A binder for this site must cover exposed hydrocarbon without stranding the polar groups that surround it. The target, a sporadic carbohydrate cluster protein of the LIC12192 family from Actinomycetota, presents a largely helical surface in which leucine, isoleucine, proline and tyrosine lie among serines and charged side chains.

The target sequence was: MKKLRGYIFARPFMGERAPQHVQNIILRDYCNKKGFELLLAATEYAMPDSSMILESVLDDLDSVDGVVFYSLYQLPTQSKQRSSVYSRALKSGKSLHFAVEGMSITKPSDIDSVEQCLLVKTTLDHCISKVEV

The starting binder, a nanobody of 118 residues, was: QWQLVESGGGLVQAGGSLRLSCTASGFLVRDRIMGWYRQTAGNEREWVAFIFFDGDWLYADSVKGRFTISRDNAKNTVYLQMNSLKPEDTAVYYCATINKSGPDGTSWGQGTPVTVSS

Predicted starting complex, target first:
């Protein structure tokens, strides 16, 4: 059974705050449905834009089969930082999972779908028109 | 407007080498995750190699050890050095960028054909 490290926030994202126990329930549901073992989640610091705990999780990737985020919107906001998250996971042969969205990155072509979701959200926040795919 | 222009394809004997080039305009390649796909006579494009913001790279298992992706930020160009070519590498090769759409809604150029003869 593949083992995934949970990753959750202590701070709000998308203008809302999900309590940590709610985040953990959603991670458990995702892992149960996919047949993964959920390891104790790492909680990111409440400080805005912090990714210090995510960095620690990525530094320890050899001990796990992947990382499961509560949401893909918990990825770093800077494209350069996200690129590093993707390359470190994939180069190590590890997967990234996003429980709310039901999405995962297991190969480079999966990155496009995740990045398109991030672009759509940014576009919706700054304009009234719907993004066409 | 964004463009990706591939070049360097052609006919080569098995065991030979080619270097593909992909020059971007309208954006900086260093600000994107850039990659190469290829498509054979079927309908599926398969990923070949990707280069990330920090210069790190990934290769498909079928090309690992034979192909090298690189980037020249001053020329705004991504390269695919293909060595020890096999007939199975025969395809149209496309340069691509992650999550960037050109005016026509695609993230890649017109492609450059590579034919590897036995």
């Amino acid at each position: 059974m593949k083992k995934l490290r949970g990753y959750i926030f202590a701070r709000p994202f998308m203008g809302e705050r999900a309590p940590q126990h709610v985040q953990n329930i959603i991670l458990r549901d995702y892992c149960n449905k996919k047949g993964f073992e959920l390891l104790l989640a790492a909680t990111e610091y409440a400080m805005p834009d912090s990714s210090m705990i995510l960095e620690s999780v990525l530094d320890d990737l050899d001990s796990v089969d992947g990382v499961v985020f509560y949401s893909l919107y918990q990825l770093p906001t800077q494209s350069k930082q996200r690129s590093s998250v993707y390359s470190r996971a994939l180069k190590s042969g590890k997967s990234l999972h996003f429980a709310v969205e039901g999405m995962s990155i297991t190969k480079p072509s999966d990155i496009d779908s995740v990045e398109q979701c991030l672009l759509v959200k940014t576009t919706l926040d700054h304009c009234i028109s719907k993004v066409e795919v | 407007q964004w463009q990706l222009v591939e070049s360097g394809g052609g006919l080569v004997q098995a065991g030979g080498s080619l270097r593909l080039s992909c020059t971007a305009s309208g954006f900086l390649v260093r600000d994107r995750i850039m990659g190469w796909y290829r498509q054979t006579a079927g309908n599926e494009r398969e990923w070949v190699a990707f280069i990330f913001f920090d210069g790190d790279w990934l290769y498909a298992d079928s090309v690992k050890g034979r192909f090298t992706i690189s980037r020249d930020n001053a020329k705004n160009t991504v390269y695919l050095q293909m060595n020890s070519l096999k007939p199975e590498d025969t395809a149209v090769y496309y340069c691509a960028t992650i999550n960037k759409s050109g005016p026509d809604g695609t993230s890649w150029g017109q492609g450059t054909p590579v034919t590897v003869s036995s």

All structures and changes in binding described here were computed, and none was measured. Numbering is sequential along each chain and follows no antibody scheme.

In the starting model, the binder's CDR2 loop lay across the target from Ser79 to Lys91 and also reached Pro108 and Ile111. CDR3 met the target's Ile111, Asp112 and Glu115, with further contacts from Ile33 in CDR1 and Trp47 in the framework.

The first variant, Ser101Asp, altered a CDR3 serine that had no steady contact with the target. The likely result was no change in binding, and the starting design was retained. The aspartate only grazed the target's Leu119, which offered no partner for its charge.

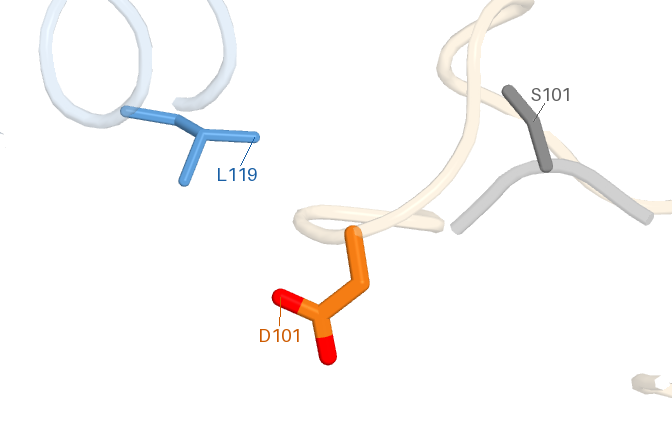
Ser101Asp near target Leu119, with the old binder laid onto the new pose, the old side chain gray, the new one orange and target residues blue. Dashes in these pictures mark polar contacts in a single prediction; the text follows the consensus of the predictions, so the two can differ.

Lys100Leu replaced the adjacent CDR3 residue, which also lacked a steady contact. It seemed to enhance predicted affinity and was carried forward. Leu100 packed against the target's Ser79, Ser83, Tyr86 and Glu115 and formed a backbone hydrogen bond with Arg82, although the binder's Ile33 drew back from Ser83. Leucine probably suited this spot because it can be buried without the cost of stripping water from a charge.

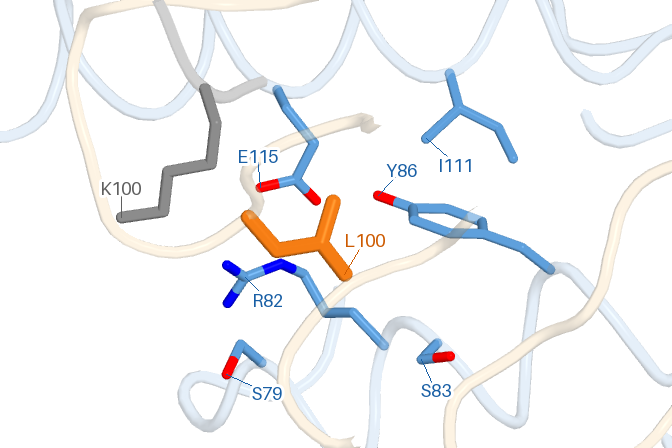
Lys100Leu among target Ser79, Arg82, Ser83, Tyr86 and Glu115, with the old binder laid onto the new pose.

Phe50Arg + Leu100Tyr changed that leucine together with a CDR2 phenylalanine resting on the target's Pro108. Against the best design so far, predicted binding was far weaker. No reliable complex emerged, so the cause could only be inferred: a charge beside the proline, crowding by the tyrosine, or both.

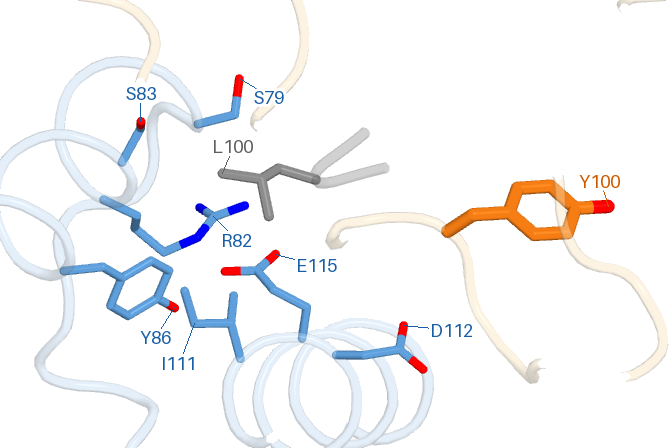
Leu100Tyr laid onto the earlier design's pose, near target Arg82, Ser83, Tyr86 and Glu115.

Trp57Ile removed a CDR2 ring that lay against the target's Lys91. With this substitution, modelled binding stayed about where it was, and the tryptophan was kept. Ile57 scarcely reached Lys91. The binder's Asp56 gained packing and a hydrogen bond with target Ser87, while its Leu58 left target Pro108, so gains and losses may have cancelled.

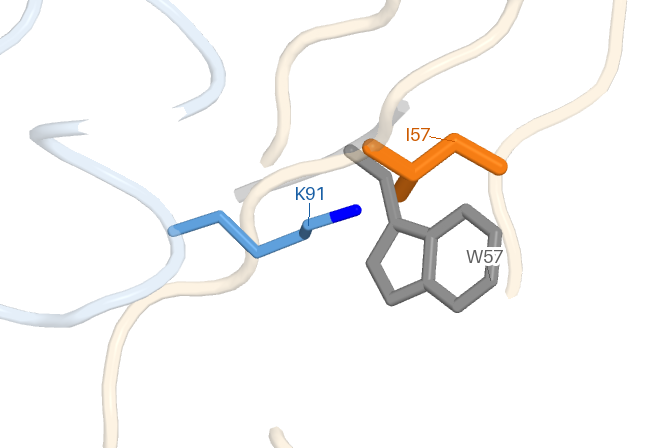
Trp57Ile beside target Lys91.

Phe52Tyr added a hydroxyl to the CDR2 ring seated against the target's Tyr86, Ser87 and Ile111. The nanobody ended up binding far worse in the prediction and could not be placed with confidence. So large a penalty for a single oxygen suggested a close fit, with no room or hydrogen-bonding partner for the hydroxyl.

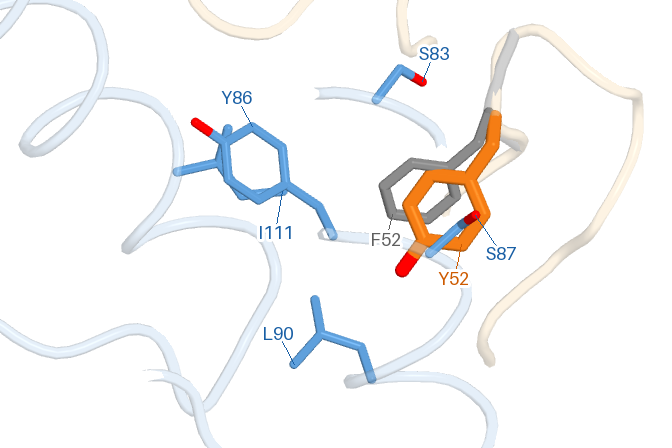
Phe52Tyr laid onto the earlier design's pose, among target Tyr86, Ser87, Leu90 and Ile111.

Leu58Pro + Gly105Asn altered a CDR2 leucine touching the target's Leu90, Lys91 and Pro108, and a CDR3 glycine just within reach of its Asp112 and Gln116. The computed affinity trailed far behind that of the best design so far, and the binding geometry was uncertain. Proline may have distorted the CDR2 backbone, although its effect could not be separated from the loss of glycine's flexibility.

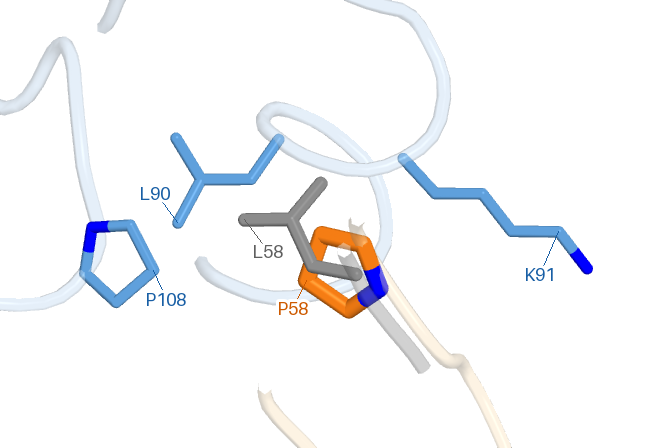
Leu58Pro beside target Leu90, Lys91 and Pro108.

Trp57Thr + Leu58Ile changed the same leucine and the neighbouring tryptophan, both in contact with the target's Lys91. The verdict was likely better binding, and both substitutions were carried forward. Ile58 preserved the leucine's contacts, Thr57 only brushed Lys91, and the binder's Asp56 gained packing and a hydrogen bond with target Ser87. That gain had also accompanied Trp57Ile without benefit, so it was an incomplete explanation. The two β-branched residues may together have steadied the strand.

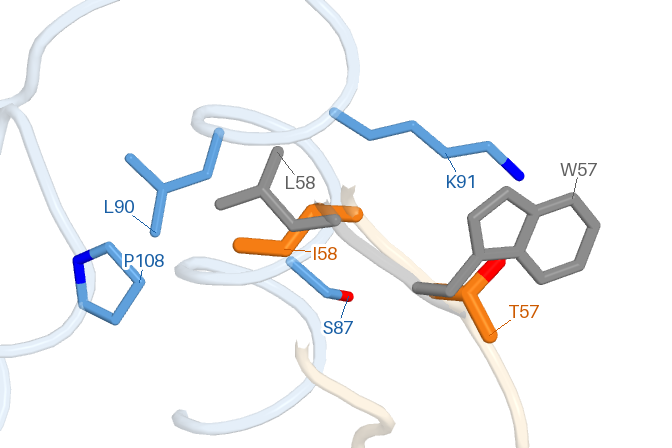
Trp57Thr + Leu58Ile near target Ser87, Leu90, Lys91 and Pro108.

Phe53Leu + Asp56Ile remained within CDR2. Phe53 had touched the target's Ser79, Lys80 and Ser83, while Asp56 had hydrogen-bonded to its Ser87 and formed a salt bridge with its Lys91. The pair seemed to leave predicted affinity intact and was not adopted. Leu53 packed only on Ser83, and Ile56 lay against Ser87 and Lys91. New contacts elsewhere, including a hydrogen bond from the binder's Asp54 to Ser87, may have offset the lost polar interactions.

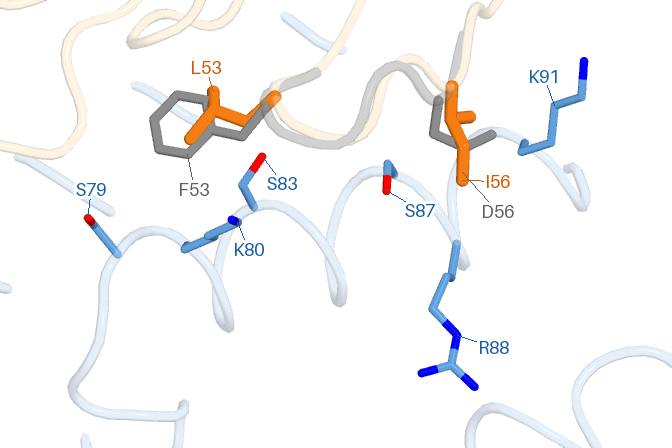
Phe53Leu + Asp56Ile along target Ser79, Lys80, Ser83, Ser87 and Lys91.

Phe50Leu + Asp104Lys replaced the ring on the target's Pro108 and reversed a CDR3 charge at the fringe of its Gln116. Compared with the best design so far, modelled binding was weaker. Both new residues kept those contacts, but hydrogen bonds were lost between binder Asp56 and target Ser87 and between binder Thr106 and target Asp112. Aromatic rings stack well on proline, so leucine may have been a poorer partner, though the lysine could also have been responsible.

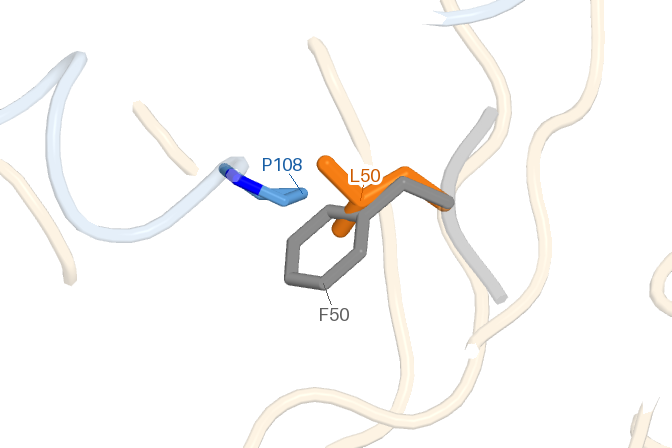
Phe50Leu against target Pro108.

Ile33His + Phe52Lys changed a CDR1 residue that by then only skimmed the target's Ser83, along with the ring on its Tyr86, Ser87 and Ile111. Here predicted binding became far worse, and no dependable pose was found. Placing a charge in the nonpolar seat of Phe52 was a plausible cause, though the histidine may have contributed.

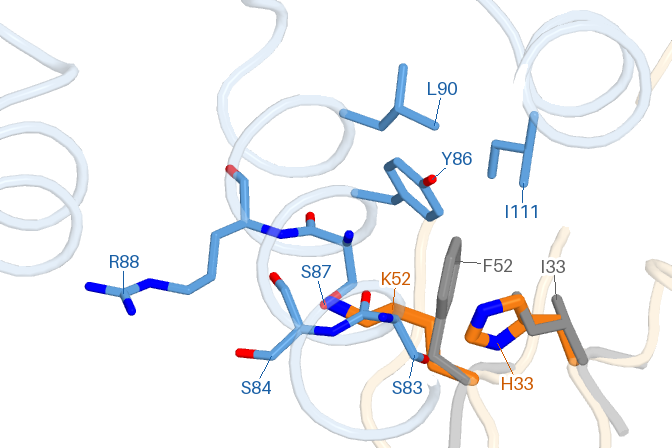
Ile33His + Phe52Lys laid onto the earlier design's pose, near target Ser83, Tyr86, Ser87 and Ile111.

Ser101Asp was then tested in the current background, where the serine lightly touched the target's Ser79. The nanobody was predicted to bind about as well as before, and the variant was set aside. Asp101 formed a hydrogen bond with Ser79, but such a bond may do little more than replace one made to water.

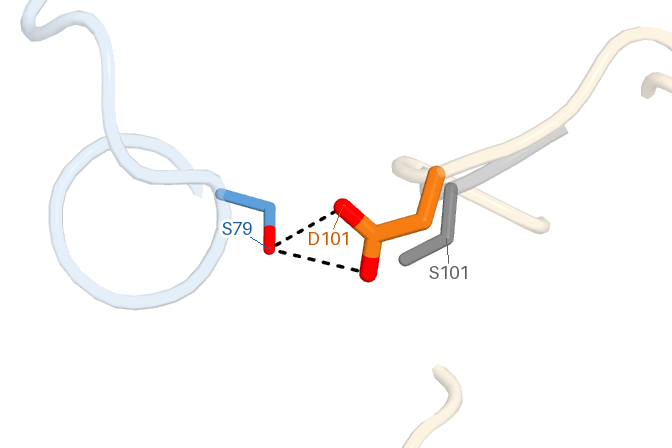
Ser101Asp beside target Ser79.

Gly105Ser + Thr106Asn altered the CDR3 glycine near the target's Asp112 and Gln116, and a threonine with a backbone hydrogen bond to Asp112. The expected affinity roughly equalled that of the best design so far, which was retained. Ser105 bonded to Asp112 as Asn106 fell back, apparently an even exchange, and new packing of binder Pro103 on target Leu119 brought no evident advantage.

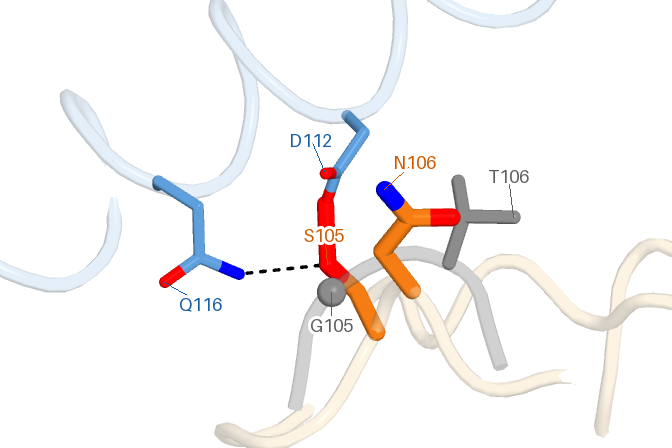
Gly105Ser + Thr106Asn near target Asp112 and Gln116.

Asp56Tyr + Ile98Tyr replaced the aspartate bonded to the target's Ser87 and Lys91, and a CDR3 isoleucine lying on its Pro108, Ile111 and Asp112. The likely outcome was far worse binding. The model gave no trustworthy arrangement of the chains, perhaps because one or both rings were too large for the space available.

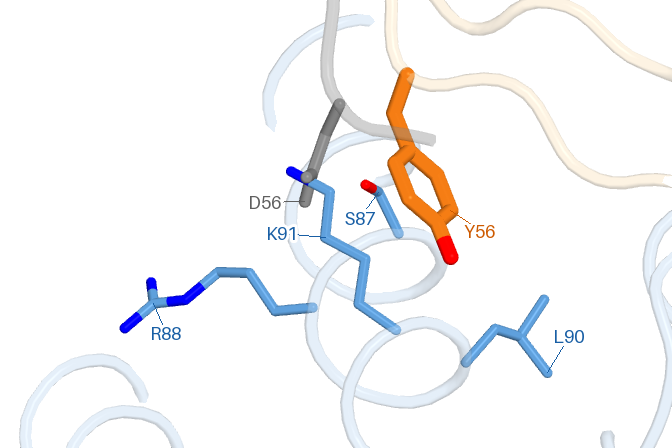
Asp56Tyr near target Ser87, Arg88, Leu90 and Lys91.

Thr57Ile + Asp104Thr changed residues in marginal contact with the target's Lys91 and Gln116, respectively. The pair appeared to leave computed affinity unchanged and was not kept. Ile57 remained peripheral, Thr104 packed against Gln116, and the binder's Phe53 lost its backbone hydrogen bond to target Ser83. Both positions probably lay far enough toward the rim to tolerate these side chains.

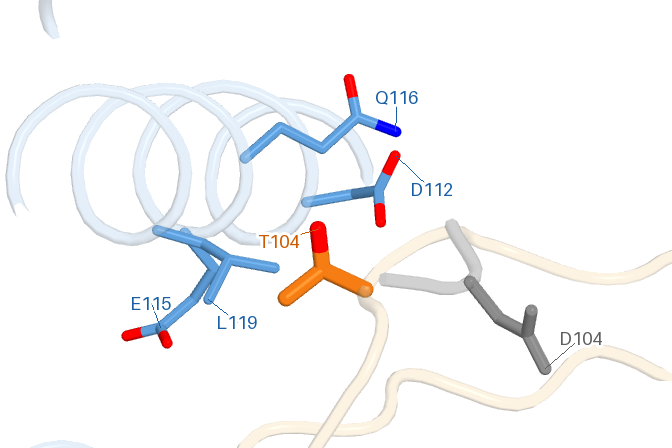
Asp104Thr near target Asp112, Glu115, Gln116 and Leu119.

Leu100Arg + Pro103Gln removed the leucine then lying against the target's Ser79, Ser83 and Glu115, and a CDR3 proline with a backbone hydrogen bond to its Gln116. Relative to the best design so far, predicted binding was weaker. Neither new residue held a steady contact, and the backbone bond to target Asp112 passed from binder Thr106 to Asn99. Arginine thus behaved like the original lysine despite the nearby Glu115, consistent with a preference for hydrocarbon at position 100, although losing the proline may also have mattered.

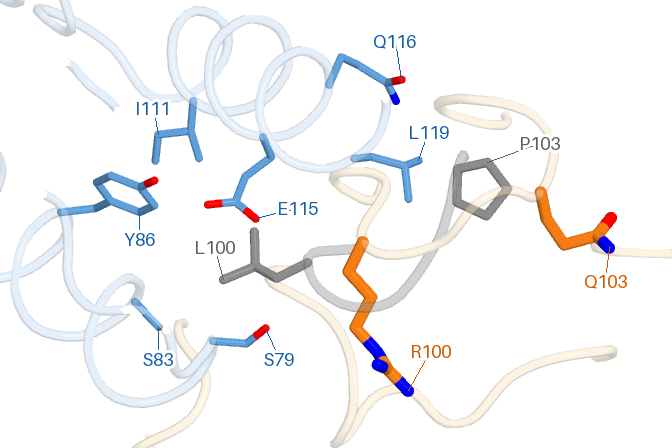
Leu100Arg + Pro103Gln near target Ser79, Ser83, Glu115 and Gln116.

Phe52Tyr + Gly105Lys again modified the ring on the target's Tyr86, Ser87 and Ile111, now together with the glycine bordering its Asp112 and Gln116. In this case modelled binding became far worse, with no credible pose. Phe52Tyr alone had caused a similar loss in an earlier background and probably sufficed here, leaving the effect of the lysine unknown.

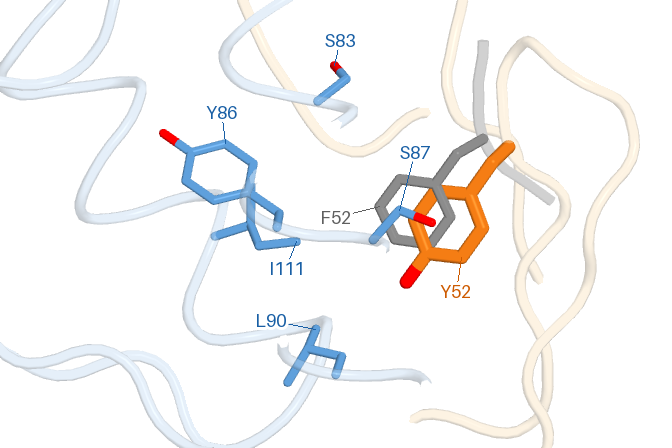
Phe52Tyr among target Ser83, Tyr86, Ser87, Leu90 and Ile111.

Phe53Leu + Ser101Asp replaced the ring spanning the target's Ser79, Lys80 and Ser83, and the serine at the edge of Ser79. The nanobody ended up with better predicted binding, and both substitutions were carried forward. Leu53 kept the packing and backbone hydrogen bond at Ser83, while Asp101 hydrogen-bonded to Ser79. Since Ser101Asp alone had been neutral, the gain appeared to require Leu53, which was never tested by itself. The smaller side chain may have eased the aspartate's approach to Ser79.

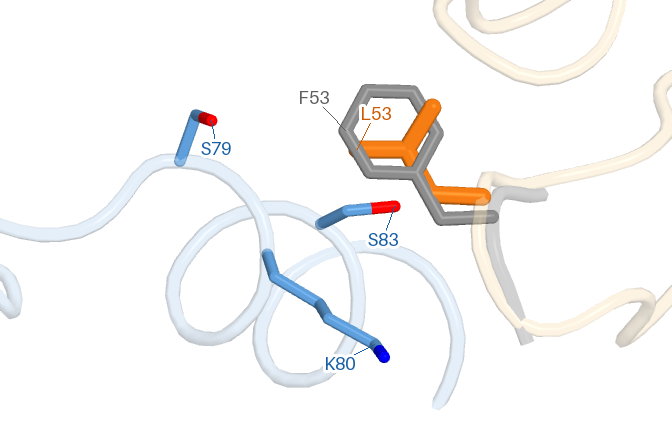
Phe53Leu beside target Ser79, Lys80 and Ser83.

Asp56Tyr, now on its own, replaced the aspartate that hydrogen-bonded to the target's Ser87 and paired with its Lys91. The predicted affinity fell short of that of the best design so far. Tyr56 packed on target Ser87, Leu90 and Lys91, and the framework gained contacts, but binder Ile58 lost Leu90 and Lys91, and binder Leu53 lost its backbone bond to target Ser83. Because isoleucine had been tolerated at position 56 alongside Phe53Leu, displacement by the bulky ring seemed a likelier cause than loss of the salt bridge alone.

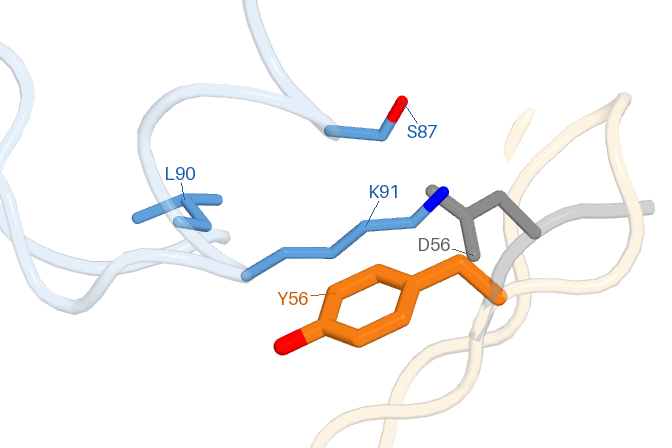
Asp56Tyr against target Ser87, Leu90 and Lys91.

The best design overall carried Phe53Leu + Trp57Thr + Leu58Ile + Lys100Leu + Ser101Asp. It was predicted to bind far better than the starting design, and its interface was modelled with confidence.

Its sequence was: QWQLVESGGGLVQAGGSLRLSCTASGFLVRDRIMGWYRQTAGNEREWVAFIFLDGDTIYADSVKGRFTISRDNAKNTVYLQMNSLKPEDTAVYYCATINLDGPDGTSWGQGTPVTVSS

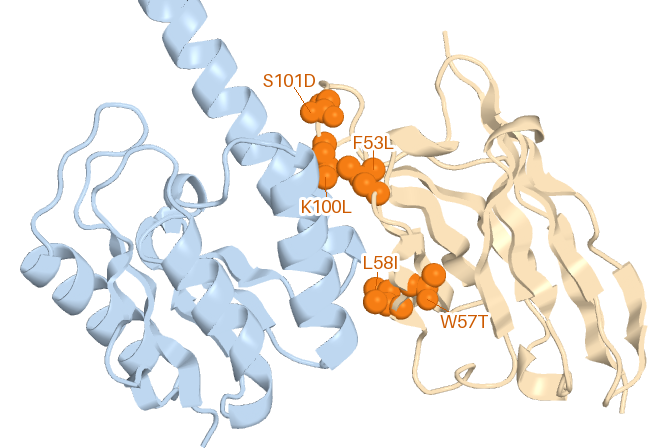
The final complex, with the target pale blue, the binder pale orange and the side chains that differ from the start as orange spheres.

Taken together, the predictions favored closely fitted nonpolar side chains at the centre of the interface. The clearest preference was for binder Phe52 against the target's Tyr86, Ser87 and Ile111, where even an added hydroxyl was very costly. Leucine suited position 100, against target Ser79, Ser83 and Glu115. Binder Trp47 and Phe50 covered target Pro108, and binder Ile98 met target Ile111 and Asp112, although none of these was varied alone. Elsewhere in CDR2, moderately sized residues were favored in combination: Ile58 with Thr57, and Leu53 with Asp101 of CDR3.

Around this centre, the favored design used short polar side chains, with binder Asp56 facing target Ser87 and Lys91, Asp101 facing target Ser79, and Thr106 facing target Asp112. These contacts appeared more exchangeable, and an added hydrogen bond did not by itself ensure better predicted binding. The models argued against tyrosine at positions 52 and 56 and, less conclusively because the substitutions came in pairs, against positive charges at 50, 52 and 100, leucine at 50, tyrosine at 98 and 100, and proline at 58.